The target was FliJ from Alphaproteobacteria, a helical component of the flagellar export machinery. Its binding site lay where the N-terminal loop and the helix that follows it run alongside a helix from much later in the chain.

Target sequence: MHNFSPIIAVRDRKLNALKEEEREIQITCAVARNRTQEAFAAMNAYAEEIRTLEIDLLNELLETELRAIDIAGIEGQLKKAEQKAQELAASYQAAQRLLEATEKEASQTRAKRVQAQAKLNKVTELNRLMENERRLEMNRLQDAEQDEFMDSFSPSSNGFF

Starting design, a 63-residue minibinder: PTKPEAESNFDTGNGAFIILTTKWGSEARRGLLTDAEIAEKNKIASELQDDLAILQEDVRRAP

Structure prediction before any mutation:
Amino acid sequence: MHNFSPIIAVRDRKLNALKEEEREIQITCAVARNRTQEAFAAMNAYAEEIRTLEIDLLNELLETELRAIDIAGIEGQLKKAEQKAQELAASYQAAQRLLEATEKEASQTRAKRVQAQAKLNKVTELNRLMENERRLEMNRLQDAEQDEFMDSFSPSSNGFF
Amino acid sequence: PTKPEAESNFDTGNGAFIILTTKWGSEARRGLLTDAEIAEKNKIASELQDDLAILQEDVRRAP
Repeated sequence: MHNFSPIIAVRDRKLNALKEEEREIQITCAVARNRTQEAFAAMNAYAEEIRTLEIDLLNELLETELRAIDIAGIEGQLKKAEQKAQELAASYQAAQRLLEATEKEASQTRAKRVQAQAKLNKVTELNRLMENERRLEMNRLQDAEQDEFMDSFSPSSNGFF
Repeated sequence: PTKPEAESNFDTGNGAFIILTTKWGSEARRGLLTDAEIAEKNKIASELQDDLAILQEDVRRAP
């Protein structure tokens, strides 16, 4: 029997593999999105800690005699705070870049899956049309055989073979 | 077109491909297809050939 069932099976396997890949990439996107949110929250939380540190240092300056002020210590604390703020901003930006790359990969995989589904649907329809044409031809052949048989037994022929 | 009552345990779809592309070739030679339809059918035929190549490789490797 000539049909496209083996090709349908090949395209179905490819479609299922792409569906699984798409599912896995969506999980990766969810993780990347959550890590981006965490990095953003950490960056903003530290910005609030810096504001508190600046207030505390200002109050220390106002309460301490000028000769006793440890300017080098204050500058060291502010430099460390700035460095950590820069590190958190960089971590957030890195998380954003990873999320964007993962979302791009997810979009590309979705496009491949859509195309694979369309190819499966197309060959499935071609197979359906071919099988329907074969069934109609078999019906015509059976009808022709029945008519030929009935003519053999026609009362008007009354003859023998 | 129709008649293999004989079951082919190893049909990769080559027969169906030949039947379909022969029909489309006849239609094209008779002027029944536009240039766009010919291009689309050629694309479909190429994709089916790729699948047939996959099926032939599957047979060669044996699971």

The binder's first helix covered target His2, Asn3, Phe4, Leu126 and Met130. Its second helix lay along target Pro6, Ile7 and Val10, with acidic side chains facing target Arg11, Arg13, Lys119 and Lys122.

All structures and binding outcomes here were computed, and none was measured. Each trial modified the best design so far, called the template.

## Trial 1: E5K+D51K

Binder Glu5, in the first helix, had no stable target contact. Asp51, in the second, rested against target Ile7 and formed a salt bridge with Arg11. The predictions suggested that E5K+D51K might render the binder far less potent than the template. The variant could not be placed reliably on the target. A lysine facing Arg11 probably turned attraction into repulsion, although neither substitution was tested alone.

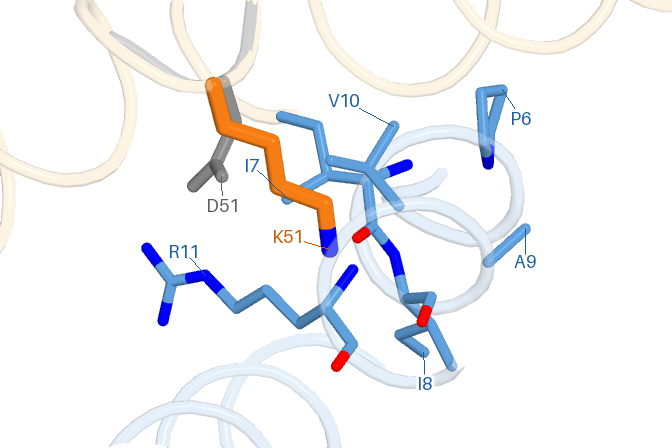
D51K near target Ile7, Val10 and Arg11, with the variant laid onto the template's pose, the old side chain gray, the new one orange and target residues blue. These views use one predicted model apiece and draw its polar contacts as dashes; the text counts only contacts that most of the models share.

## Trial 2: R30Q

Binder Arg30, in the first helix, made no lasting contact with the target. The R30Q variant was predicted to bind far worse and was dropped. Gln30 made no lasting contact either, so the contacts did not explain the loss.

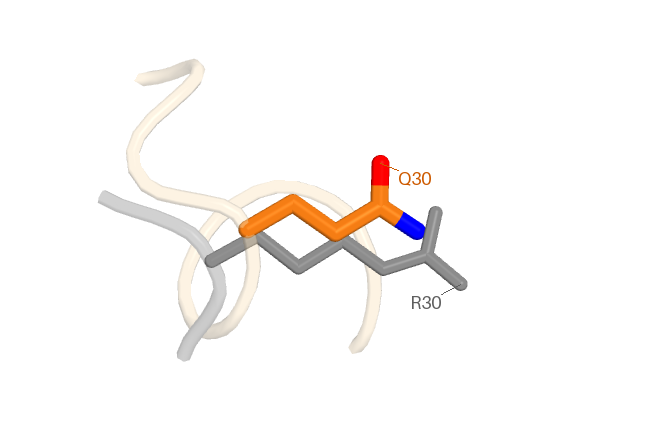
R30Q, with no target residue near enough to be drawn.

## Trial 3: A16L

Binder Ala16, in the first helix, sat among target His2, Asn3, Phe4 and Met130. With A16L included, the binder was expected to outbind the template, and it became the new template.

Leu16 touched only target Phe4, while binder Asn9 reached target Pro6 and binder Thr12 reached Asn3 and Pro6. In the second helix, Leu48 lost target Phe4, and Leu52 and Leu55 lost Ile7. The larger side chain seemed to shift the packing toward the first helix.

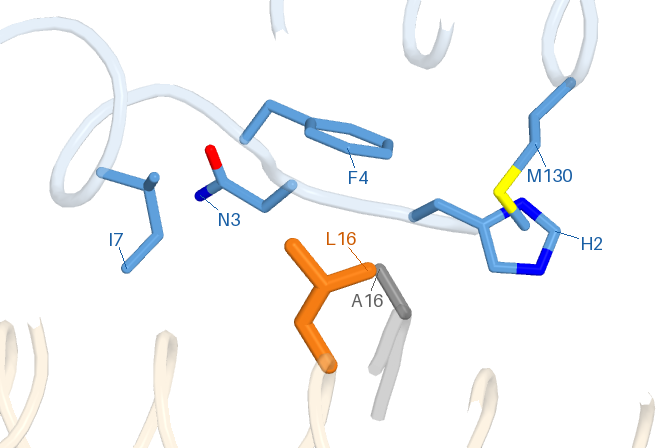
A16L among target His2, Asn3, Phe4, Ile7 and Met130.

## Trial 4: S8D+L16A

Binder Ser8, in the first helix, had no regular partner, and Leu16 leaned on target Phe4. For the S8D+L16A variant, the modelled interface bound far worse, so the template kept Leu16.

Asp8 touched target Met1, and Ala16 met Asn3, Phe4 and Met130, but the contacts made by binder Asn9 and Thr12 disappeared. Undoing the previous gain probably explained part of the loss, and Asp8 may have added to it.

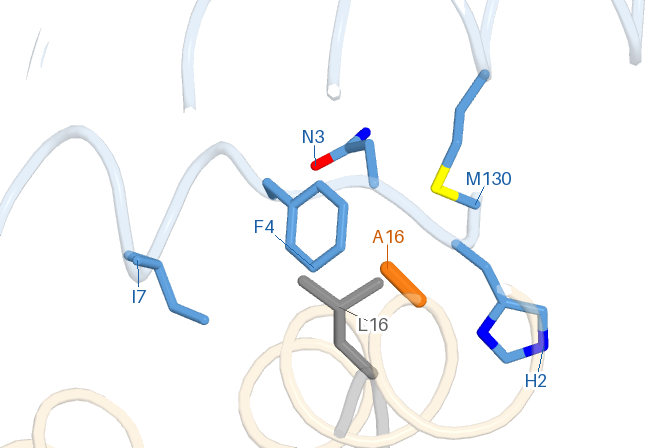
L16A beside target Asn3, Phe4 and Met130.

## Trial 5: L16I+L55H

Binder Leu16 contacted target Phe4, and Leu55, in the second helix, covered target Pro6 and Val10. Following L16I+L55H, predicted binding was sharply reduced, and neither substitution was kept. No dependable pose emerged. Polar histidine may have suited the nonpolar patch poorly, or beta-branched isoleucine may have fitted the helix badly, but the trial could not separate these effects.

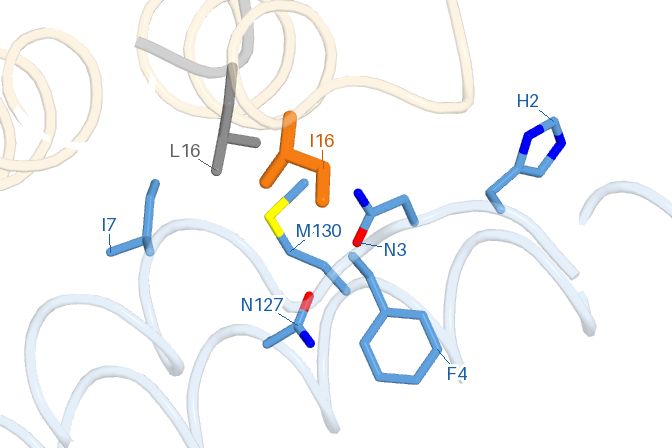
L16I near target His2, Asn3, Phe4 and Met130.

## Trial 6: L48M

Binder Leu48, in the second helix, lay against target Ile7. The calculations suggested that L48M might leave the binder about as potent as the template, which stayed unchanged. Met48 only grazed target Ile7 and Arg11, so its flexible side chain apparently found little extra packing while Leu16 was present.

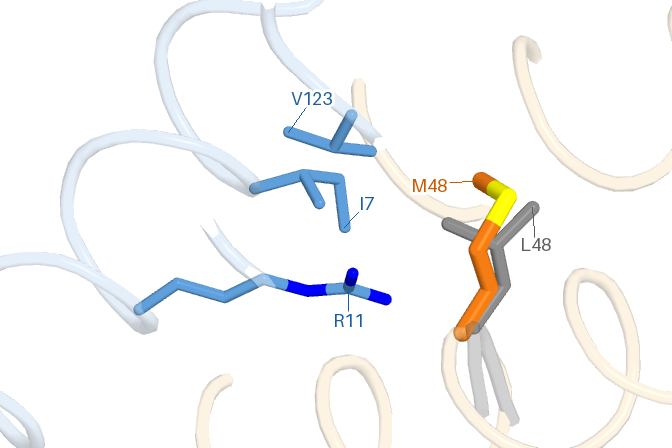
L48M near target Ile7, Arg11 and Val123.

## Trial 7: L16A+L48M

In the template, Leu16 touched target Phe4 and Leu48 touched target Ile7. The L16A+L48M variant was predicted to bind better and became the template.

Ala16 again nestled among target His2, Asn3, Phe4 and Met130, and Met48 reached both Phe4 and Ile7. Binder Thr12 gained target His2, binder Ile19 regained Met130, and binder Leu20 lost it. The salt bridge from binder Glu47 moved from target Lys122 to Lys119. Since methionine had brought no gain alongside Leu16, the positions appeared coupled: a small residue at 16 probably let Met48 reach Phe4.

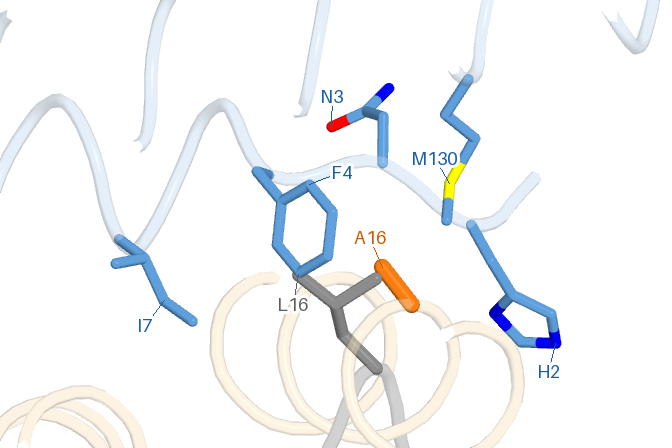
L16A among target His2, Asn3, Phe4, Ile7 and Met130.

## Trial 8: G13E

Binder Gly13, in the first helix, lightly brushed target Asn3, Pro6 and Ile7. As long as it carried G13E, the binder was expected to fall far short of the template.

Glu13 pressed against target Phe4, Pro6 and Ile7. Meanwhile, binder Glu47 lost its salt bridge to target Lys119, Asp51 lost target Val10, and Leu52 lost target Ile7. A charged side chain in this tight, largely nonpolar space probably disturbed the seating of the second helix.

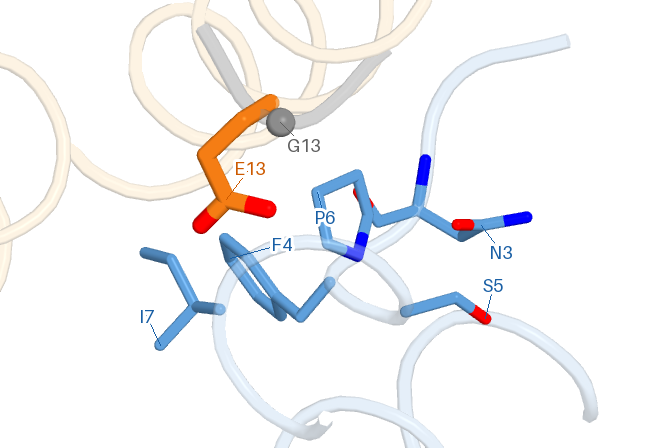
G13E facing target Asn3, Phe4, Pro6 and Ile7.

## Trial 9: T12Y

Binder Thr12 fitted against target His2, Asn3 and Pro6. For the T12Y variant, the computed interface bound far worse. Tyr12 held no steady contact, and binder Asn9 lost target Pro6, although binder Leu55 gained target Ile7. The aromatic ring was probably too large for the niche beside the target's loop.

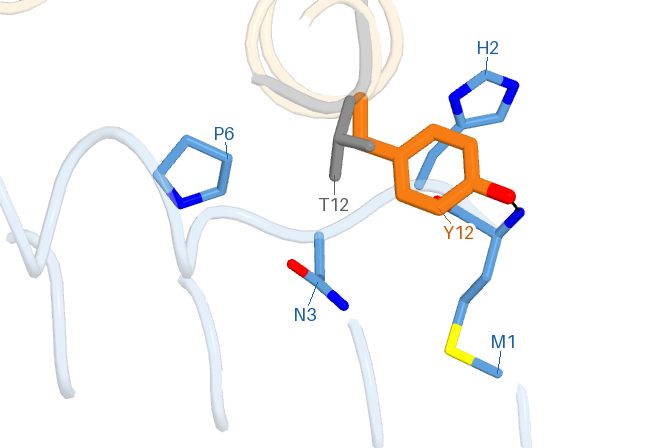
T12Y near target Met1, His2, Asn3 and Pro6.

## Trial 10: I19E

Binder Ile19, in the first helix, spanned target His2 and Met130. Following I19E, predicted binding was greatly reduced. The binder adopted a different pose, in which Glu19 had no stable partner. Replacing a hydrocarbon with a charge beside Met130 likely made the original arrangement unfavorable.

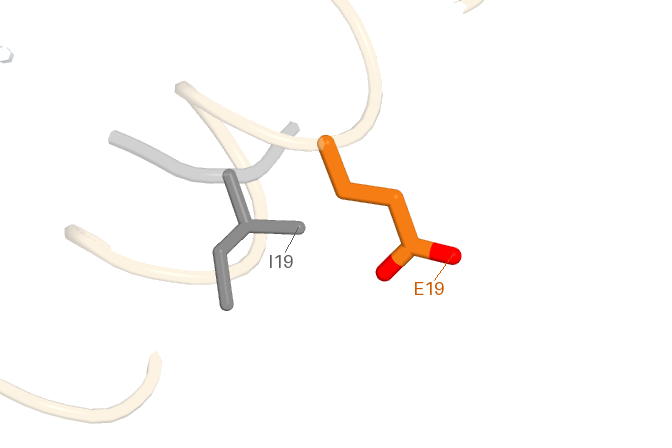
I19E, with the old binder laid onto the new pose and no target residue close enough to be drawn.

## Trial 11: A16W+L52Y

Binder Ala16 contacted target His2, Asn3, Phe4 and Met130, while Leu52 touched target Ile7. The modelling suggested that A16W+L52Y might make the binder less potent than the template, which was retained.

Trp16 kept alanine's partners, added target Asn127, Glu131 and Arg134, and formed a backbone-to-backbone hydrogen bond with His2. Tyr52 stayed on Ile7, and binder Leu20 gained target Leu126 and Met130. However, binder Asn9 lost target Pro6, and Thr12 lost target His2 and Asn3. Those losses may have outweighed the added surface, though neither substitution could be blamed alone.

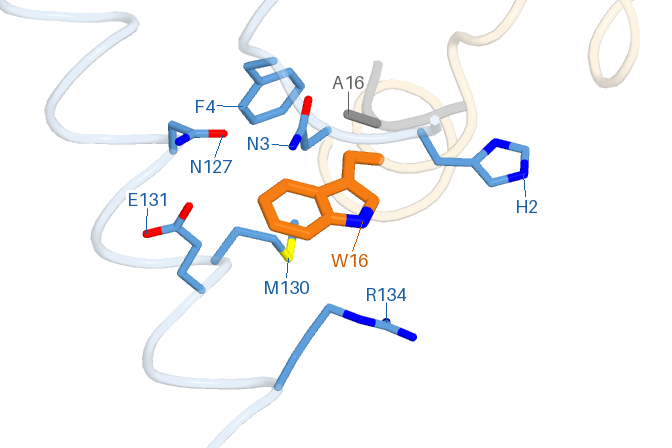
A16W among target His2, Phe4, Asn127, Met130, Glu131 and Arg134.

## Trial 12: D11V

Binder Asp11, in the first helix, only skimmed target His2. With D11V in place, the binder was expected to track the template closely, and the substitution was not adopted. Val11 made the same glancing contact, suggesting that charge mattered little at this edge.

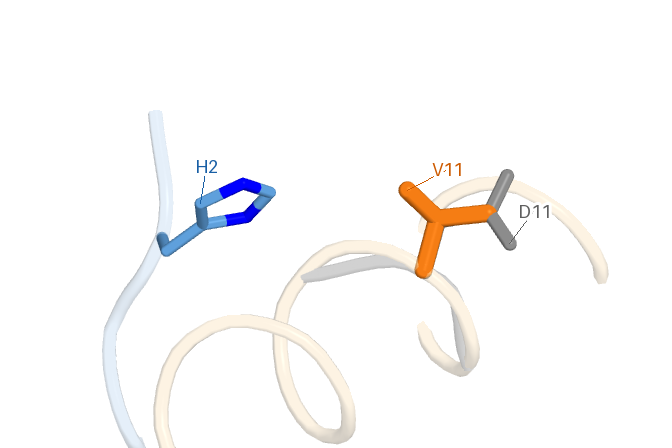
D11V beside target His2.

## Trial 13: E40L

Binder Glu40, in the second helix, formed a salt bridge with target Lys122. For the E40L variant, the interface was predicted to bind about the same, and Glu40 stayed. Leu40 had no consistent partner. The bridge apparently contributed little, as is common for ion pairs exposed to water.

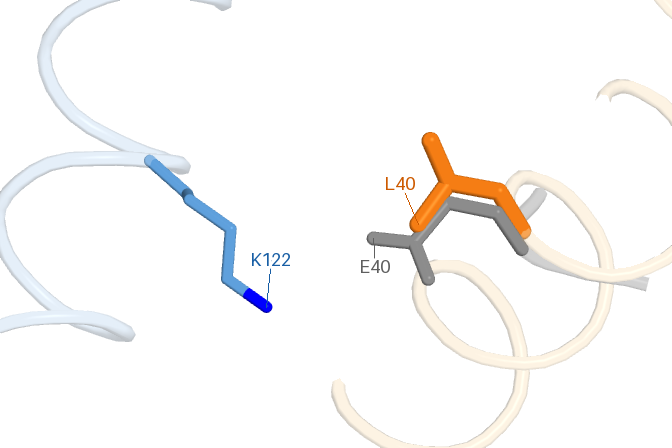
E40L near target Lys122.

## Trial 14: E47D

Binder Glu47 lay against target Lys119 and paired with its charge. Following E47D, computed binding was essentially unaltered, so the template stood. Asp47 preserved both interactions, although binder Lys43 now sat near the like charge of Lys119. The shorter acid seemed to have sufficient reach.

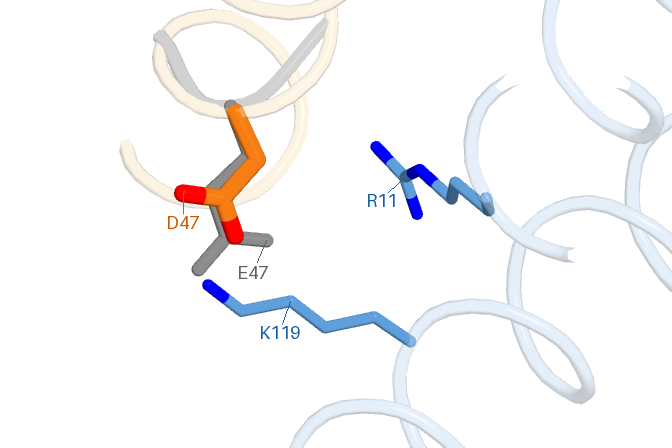
E47D near target Arg11 and Lys119.

## Trial 15: E40V

Binder Glu40, still paired with target Lys122, was next replaced by valine. The predictions indicated that E40V might leave the binder about equally potent, and it was not carried forward. Like leucine, valine made no steady target contact, again suggesting that this salt bridge was dispensable.

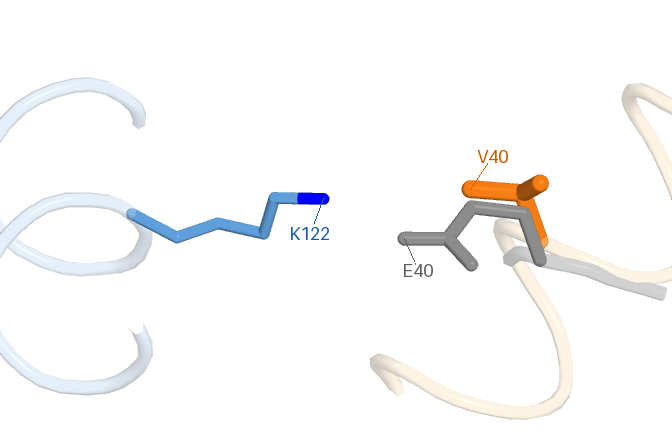
E40V near target Lys122.

## Trial 16: G15T+F17V

In the binder's first helix, Gly15 just reached target His2, and Phe17 grazed target Phe4. The G15T+F17V variant was predicted to bind about as well, leaving the template unchanged. Thr15 settled against His2, while Val17 brushed target Phe4 and Ile7. Both positions seemed peripheral, though opposing effects could have cancelled.

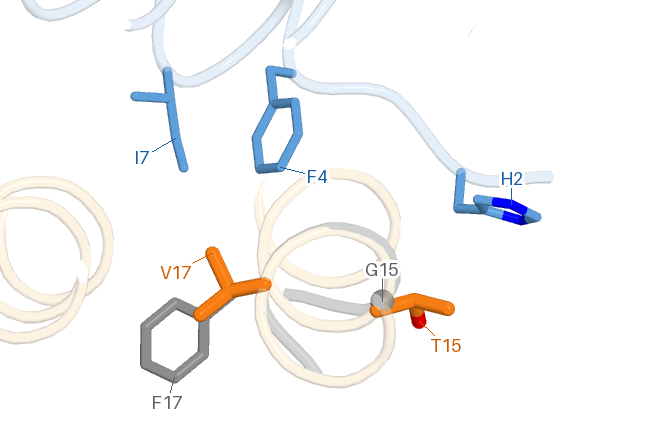
G15T+F17V near target His2, Phe4 and Ile7.

## Trial 17: L55K

Binder Leu55 covered target Pro6 and Val10. With L55K included, the binder was expected to underperform the template by a wide margin. No reliable bound arrangement was found. Lysine probably put a charge where the target needed nonpolar cover, consistent with the earlier loss involving histidine here.

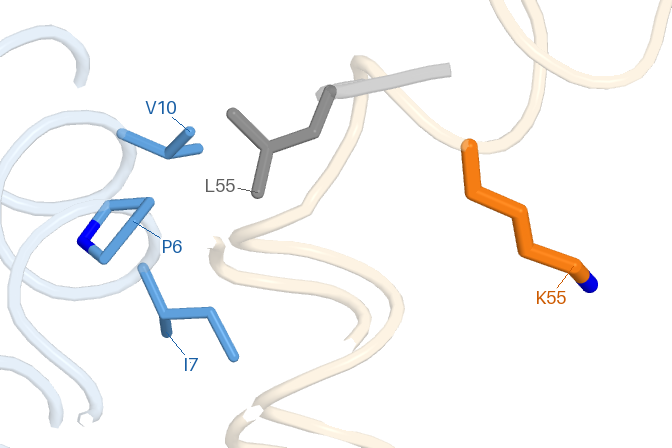
L55K near target Pro6, Ile7 and Val10, with the variant laid onto the template's pose.

## Trial 18: T12V

Binder Thr12 rested on target His2, Asn3 and Pro6. For the T12V variant, the modelled interface bound much as before, and threonine was kept. Val12 held the same partners. Together with the tyrosine result, this suggested that compact shape mattered more than the hydroxyl group.

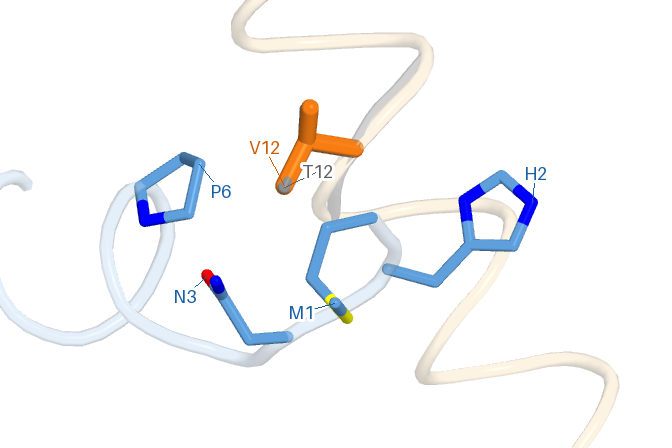
T12V beside target Met1, His2, Asn3 and Pro6.

## The resulting design

The best design came from trial 7: PTKPEAESNFDTGNGAFIILTTKWGSEARRGLLTDAEIAEKNKIASEMQDDLAILQEDVRRAP

Because position 16 had returned to alanine, it differed from the start only by L48M. It was nevertheless predicted to bind far better than the start, with a confidently modelled interface.

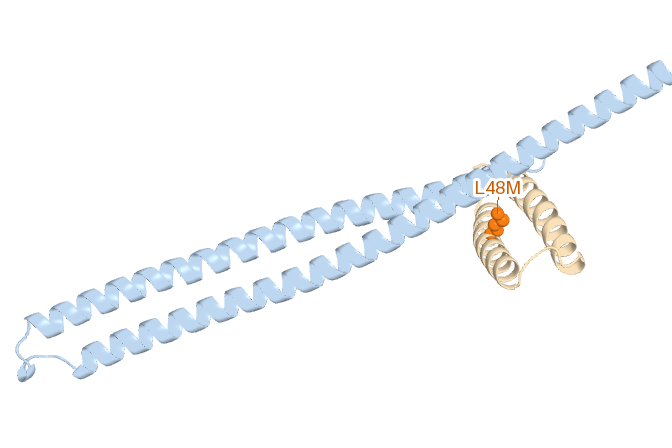
The final complex, with the target pale blue, the binder pale orange and the substituted Met48 side chain as orange spheres.

The predictions favored close nonpolar packing around target Phe4, Pro6, Ile7, Val10 and Met130. In the binder, that meant flexible Met48 paired with small Ala16, glycine at 13, compact threonine or valine at 12, and hydrophobic Ile19 and Leu55. At the charged border they favored keeping Asp51 opposite target Arg11, on the evidence of a paired substitution, and accepted either acid at 47. The final salt bridges from binder Lys23 to target Glu133 and from binder Asp58 to target Arg13 went untested.

Binder positions 11 and 40, and 15 and 17 together, tolerated the changes tried. The predictions disfavored charges at 13, 19 and 55, a bulky ring at 12, large aromatics at 16 and 52 together, and, for no reason visible in the contacts, glutamine in place of Arg30.